Q: The target is a pyridoxamine 5'-phosphate oxidase family protein from Chloroflexota: MAKMSVEQREAFLATVRLGLLTMLREDGGPTAVPVWFEWDGTAVRVFTGAESLKVKRLQRDPRISLLVVNNVGEPEGWVAFDGSVTIKTEGAIELAERLAERYWDMADPNYEAVLDSWRHGAANLRVLELVPEVIRTG

The starting nanobody, numbered sequentially along its chain, is: EVQLVESGGGLVQAGGSLRLFCAASGFTARGYEIAWLRQAPGKRREWVALIGVGGTTVYADSVKDRFTISRDNAKNTVSLQMNSLKPEDTAIYFCARLDDGPDILWGQGTQVTVSS

Folding the sequences together gives this model.
């Protein structure tokens, strides 16, 4: 089991990848959903709607693991961020704009129209922010 | 099959009203944000209204106070009541399932034509 150096980890995370966000259900069982995420070298950020199940679950139990794995056809590797999230309102639309640019082809006007809906509903967006307690790699 | 199907479009005189419906199949619409968008000939698609999972509604400035988005969970539909229609509301109207995930599910669209 080879751990990544910090340089290898940062290079791995620079490629656009979905994150698998694992949360705890009320019964204590795990649940996971794919998300867009941003890593700035210190914190992981995900945006979501204020009324989403993600927010409801994380208000009850903020503990998460976010797993990022290689895409099919790439060298094998993964990074996991473990810790507790903070739910924030500030910065949410700005994060959504950065993530849309990263994950979508914004030349497509259909994606731009959806992003505009998020701008108009910006008060209903949230940032899930994690400063990891542990970063695991393999 | 997971899909959205719009209905209720048609021809209406300026000042009139129409109600559009967005029927979801293969999934429960209550669990998702649903938006209405529209596209006039030769123009870019623009957002019109959104209803969130918890029922919060948001409207584009151009339709605020004239259009109302609502959800009927028993019928698994979202509707758009359009009042005081103007010729500039003429467009194909699309519903979309939006979530904070990577995919958007689009309907096929329904034509609304407002005559002067």
């Amino acid at each position: 089991m080879a751990k990544m150096s910090v340089e290898q980890r940062e290079a791995f995370l620079a490629t656009v990848r979905l994150g698998l966000l694992t949360m705890l259900r009320e019964d204590g069982g795990p649940t996971a959903v794919p998300v867009w995420f941003e890593w700035d070298g210190t914190a992981v950020r995900v945006f979501t709607g204020a009324e989403s199940l993600k927010v409801k679950r994380l208000q009850r139990d903020p503990r998460i693991s976010l797993l990022v794995v290689n895409n099919v056809g790439e060298p094998e590797g993964w990074v996991a961020f473990d810790g507790s999230v903070t739910i924030k309102t500030e910065g949410a639309i700005e994060l959504a704009e950065r993530l849309a640019e990263r994950y979508w082809d914004m030349a497509d006007p259909n994606y731009e129209a959806v992003l505009d809906s998020w701008r108009h509903g910006a008060a209903n967006l949230r940032v899930l922010e994690l400063v990891p307690e542990v970063i695991r790699t393999g | 099959e997971v899909q959205l199907v719009e209905s209720g479009g048609g021809l209406v005189q300026a000042g009139g009203s129409l109600r559009l419906f967005c029927a979801a199949s293969g999934f429960t619409a209550r669990g998702y944000e649903i938006a209405w968008l529209r596209q006039a000939p030769g123009k870019r698609r623009e957002w019109v209204a959104l209803i969130g999972v918890g029922g919060t509604t948001v409207y584009a400035d151009s339709v605020k106070d004239r259009f109302t988005i609502s959800r009927d969970n028993a019928k698994n539909t979202v509707s758009l009541q359009m009042n005081s229609l103007k010729p500039e509301d003429t467009a194909i109207y699309f519903c979309a399932r939006l979530d904070d995930g990577p995919d958007i599910l689009w309907g096929q669209g329904t034509q609304v034509t407002v005559s002067s």

A: Every structure and binding effect here comes from a computer prediction, not a measurement.

Q: What does L50D+D100I do to the nanobody? L50 grazes target S117, while D100 hydrogen-bonds to T48 and G49 and forms a salt bridge with K54.

A: Predicted affinity falls, and no reliable pose emerges. Isoleucine cannot make aspartate's polar bonds, though either swap could be responsible.

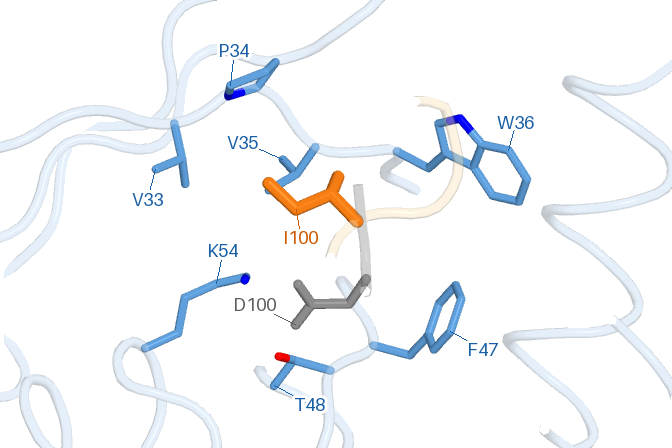
D100I near target T48 and K54, with the old side chain gray, the new one orange and target residues blue. Only one of the repeated predictions is pictured each time, with dashes for its possible hydrogen bonds; some don't hold up in repeat predictions, and the text doesn't count them.

Q: And T56D+L98R? In CDR2, T56 hydrogen-bonds to target E51; in CDR3, L98 rests against target V114.

A: Predicted affinity falls sharply, leaving the pose uncertain. Plausibly aspartate repels E51, and arginine brings charge to a greasy contact.

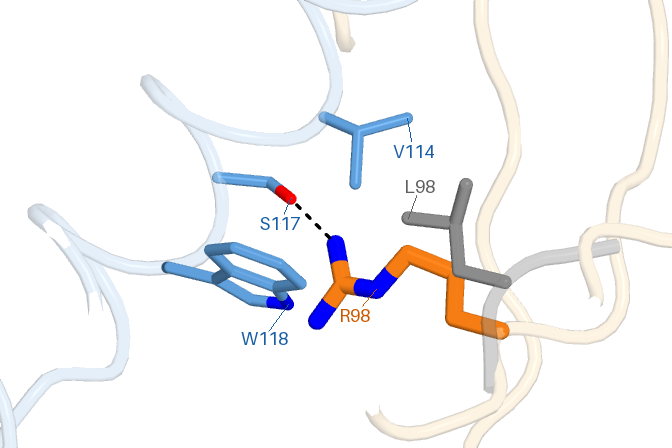
L98R beside target V114, S117 and W118.

Q: D99F+D100Q changes D99, which skims target W118, along with the salt-bridging D100.

A: Predicted affinity holds about level, so the start remains the reference. F99 meets target P34 and Q100 meets F47, perhaps offsetting the lost polar bonds.

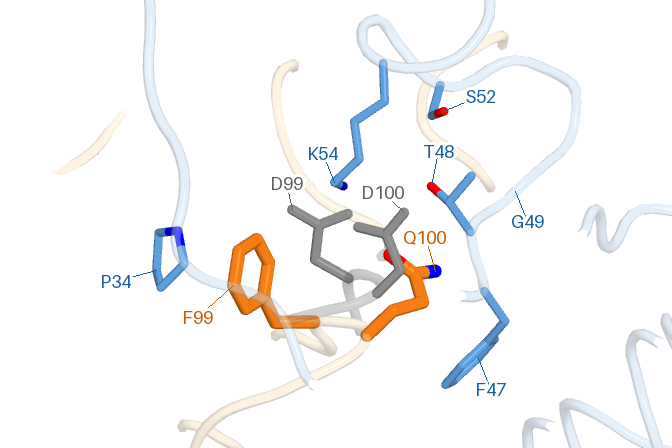
D99F and D100Q among target P34, F47, T48 and K54.

Q: What about G55N+D100P? G55 only brushes target E51, and D100 again gives up its bonds.

A: This variant's predicted affinity falls, without a dependable pose. Proline lacks a polar side chain and may distort CDR3, but N55 could also contribute.

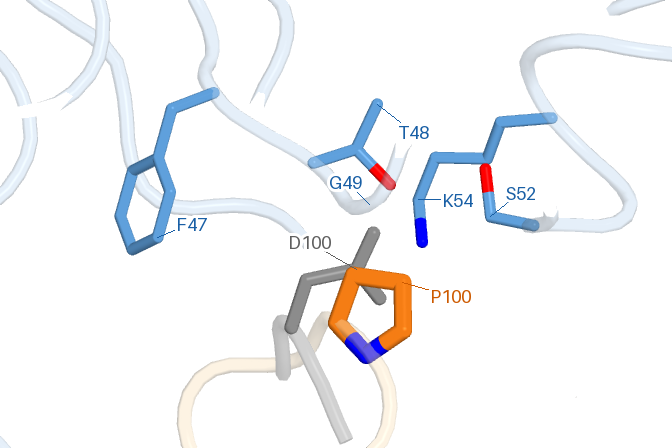
D100P near target T48, G49 and K54.

Q: V58P+Y59F alters V58, lying against target H120 and G121, and Y59, which grazes H120.

A: There is little change in predicted affinity. P58 still reaches H120, while F59 has no lasting contact, so the tyrosine's hydroxyl seems dispensable here.

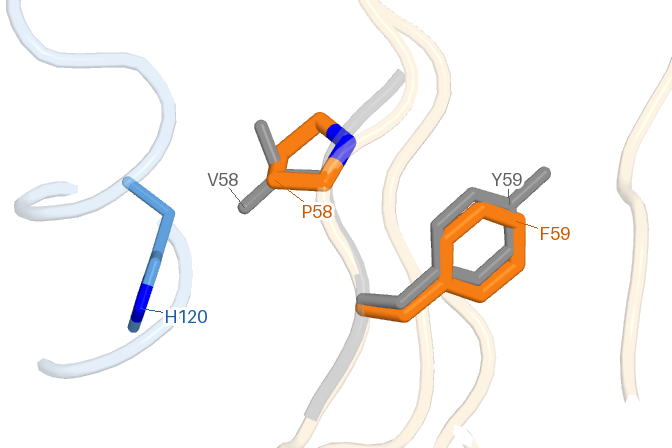
V58P and Y59F by target H120, with the old binder overlaid on the new pose.

Q: V58I+D100R enlarges that valine and reverses the charge facing target K54. What follows?

A: Predicted affinity stays about the same. I58 keeps the H120 contact, and R100 lies along target F47, T48, W118 and L125. That packing may compensate for the salt bridge.

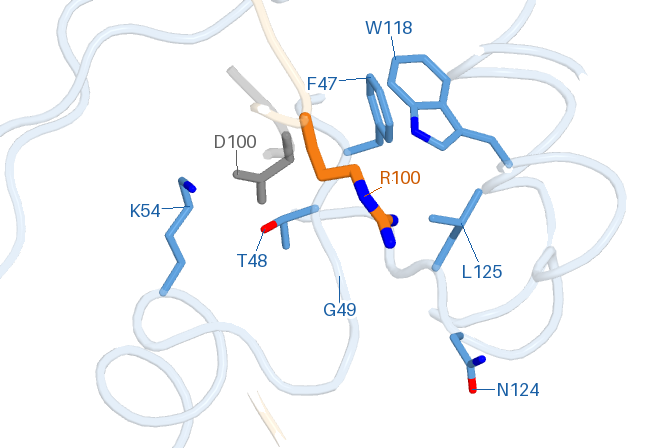
R100 from the D100R swap, among target F47, T48, W118 and L125.

Q: In G54L+V58Y, G54 bonds to target E51 through its backbone, and V58 sits on H120 and G121.

A: Predicted affinity falls, and the pose cannot be trusted. Either larger side chain might crowd CDR2.

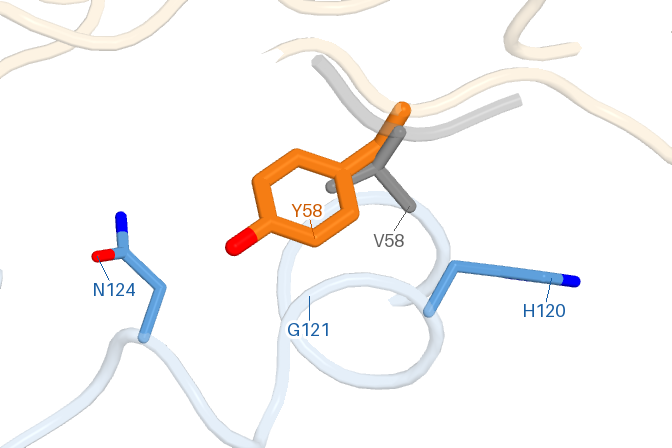
V58Y near target H120, G121 and N124.

Q: V58I+P102N revisits the H120 contact and replaces P102, which leans on target W36 and bonds to target W104 through its backbone.

A: Predicted affinity rises sharply, making this the reference. I58 stays on H120, N102 only skims P34, W36 and W104, and nanobody D103 gains a hydrogen bond to target Y111. Removing proline may let CDR3 settle, though neither swap appears alone.

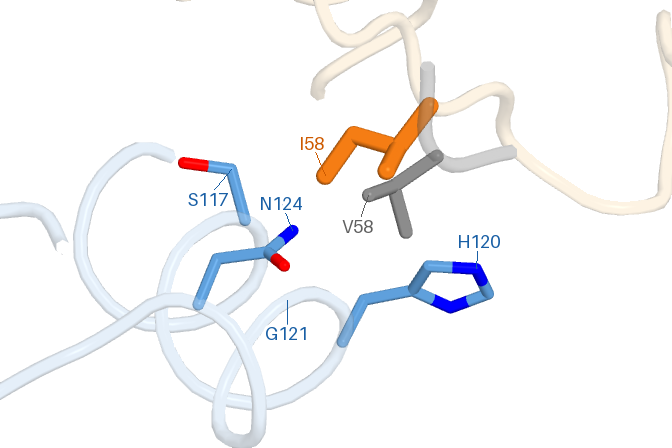
V58I beside target S117, H120 and G121.

Q: Next is I58V+G101Y. I58 touches target H120; G101 lightly contacts L18, P34, V35 and W36.

A: Here predicted affinity falls. V58 regains G121 and Y101 meets P34, but framework W47 loses target D116. Tyrosine may be too bulky, or the isoleucine may be missed.

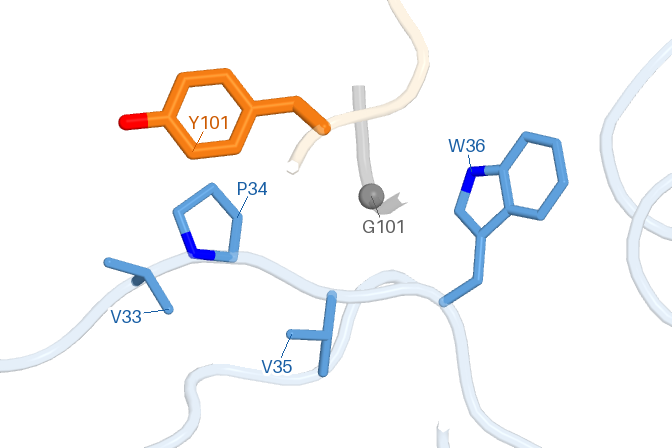
G101Y beside target P34, V35 and W36.

Q: How does G54L+Y59N fare? Both old residues make backbone hydrogen bonds, G54 to target E51 and Y59 now to H120.

A: It brings a steep fall in predicted affinity. L54 keeps its bond and presses against E51, while N59 hardly reaches H120. The lost bond or the loss of glycine's flexibility could explain it.

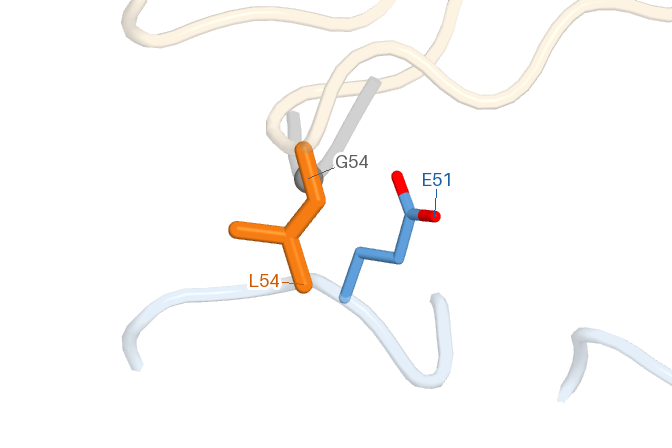
G54L next to target E51.

Q: Consider V53P+I104V. V53 now only brushes target E51, and the nanobody's I104 nestles against target W104, Y111 and V114.

A: Predicted affinity rises, and this variant becomes the reference. P53 rests on E51, V104 keeps W104 and Y111, and nanobody E33 gains a hydrogen bond to target W118. Proline may steady CDR2, although the swaps' effects are not separated.

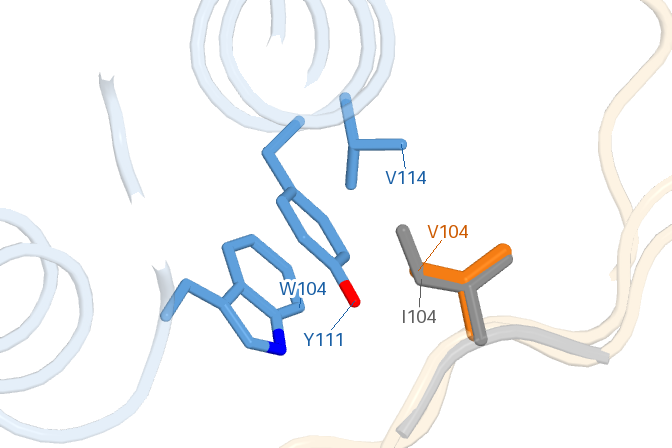
I104V among target W104, Y111 and V114.

Q: What of E33G+T56I? E33, in CDR1, has that W118 bond, and T56 bonds to target E51 by backbone and side chain.

A: Predicted affinity falls a long way. G33 loses steady contact; I56 keeps the backbone bond and touches E51 and N124. Losing threonine's hydroxyl, a good partner for glutamate, is a likely cost.

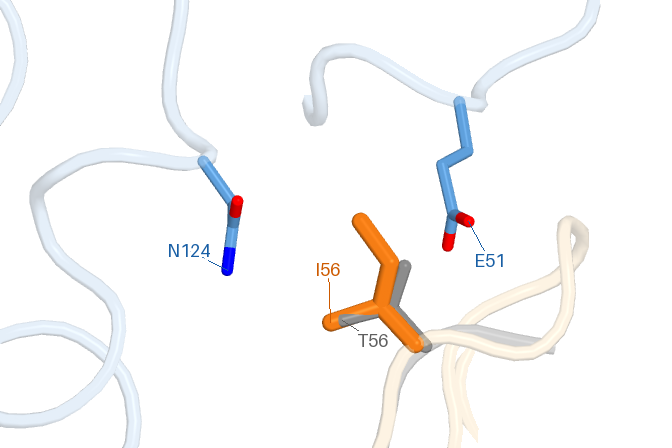
T56I near target E51 and N124.

Q: G52F+N102V changes two light contacts: G52 with target E51, and N102 with P34, W36 and W104.

A: The reference changes again, as predicted affinity rises. F52 covers E51 and N124, V102 fits against L18, P34, V35 and W36, and nanobody G101 gains a backbone bond to target W104. The added nonpolar packing apparently outweighs lost hydrogen bonds, including E33's.

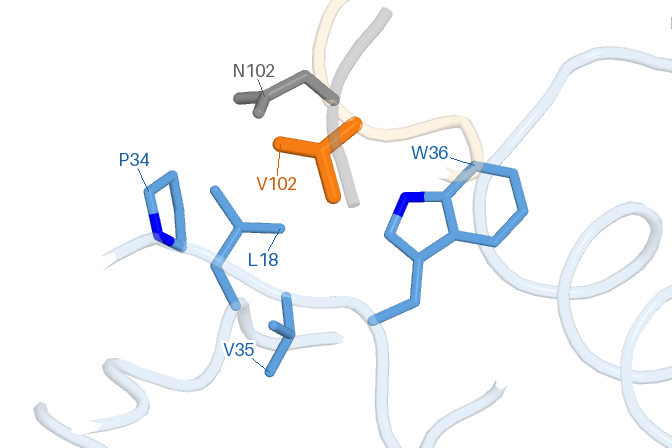
N102V against target L18, P34, V35 and W36.

Q: And T56L+G101S, where T56 hydrogen-bonds to target E51 and G101 has that backbone bond?

A: A large fall in predicted affinity follows. L56 touches N124 instead, and S101 bonds to P34's backbone and contacts V35. Nanobody F52 and G55 also lose E51, suggesting that threonine helps hold CDR2 in place, though S101 may share the blame.

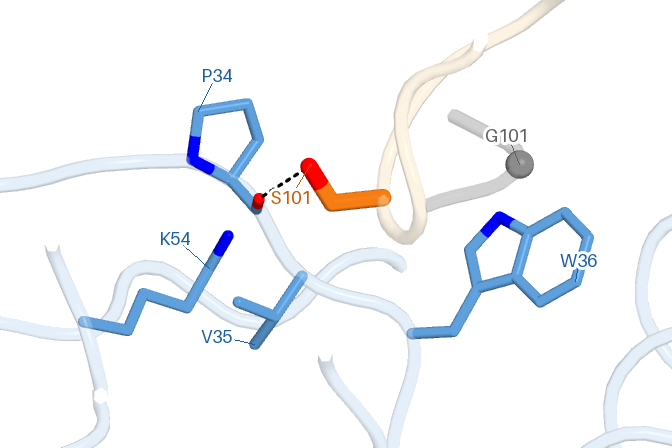
G101S near target P34, V35 and W36, with the old binder overlaid on the new pose.

Q: G54T+I58P replaces G54, backbone-bonded to target E51, and I58, resting on H120.

A: Predicted affinity falls steeply. T54 touches E51 and bonds to N124, and P58 keeps H120, but nanobody F52, G55 and T56 all lose their E51 contacts. Proline at 58 was tolerated earlier, so suspicion leans toward replacing the glycine.

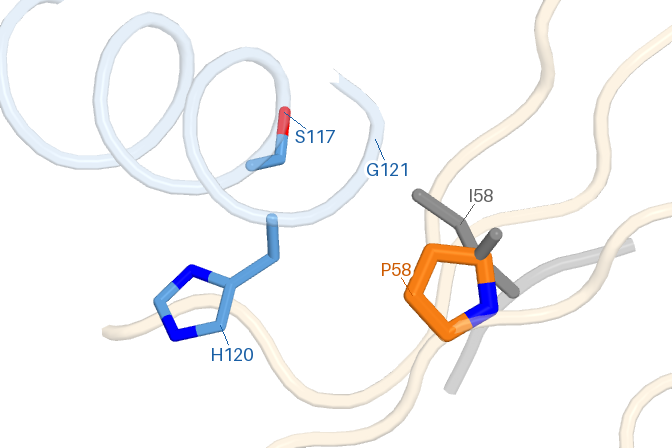
I58P beside target S117, H120 and G121.

Q: Which design comes out best?

A: The one carrying G52F+V53P+V58I+P102V+I104V, with predicted affinity far above the start and a confidently modelled interface: EVQLVESGGGLVQAGGSLRLFCAASGFTARGYEIAWLRQAPGKRREWVALIFPGGTTIYADSVKDRFTISRDNAKNTVSLQMNSLKPEDTAIYFCARLDDGVDVLWGQGTQVTVSS

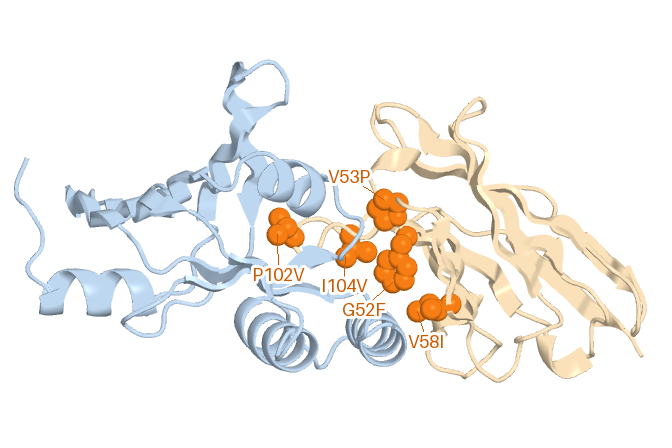
The final complex, with the target pale blue, the binder pale orange and side chains that differ from the start as orange spheres.

Q: What does this target want from a binder?

A: The predictions favor a CDR2 that surrounds target E51, with packing from F52 and P53, backbone bonds from G54 and G55, and T56's hydroxyl. I58 and Y59 hold target H120.

In CDR3, they favor modest nonpolar side chains: L98 on target V114, V102 on the patch from P34 to W36, and V104 on target W104. D100 pairs with target T48 and K54, though variants with glutamine or arginine there hold level. Framework L37, R45, W47 and W106 cover the target helix from N110 to H120.

The predictions disfavor replacing the nanobody's G54, T56 or G101, or putting isoleucine or proline at 100. Because every swap comes paired with another, each single-position preference remains an inference.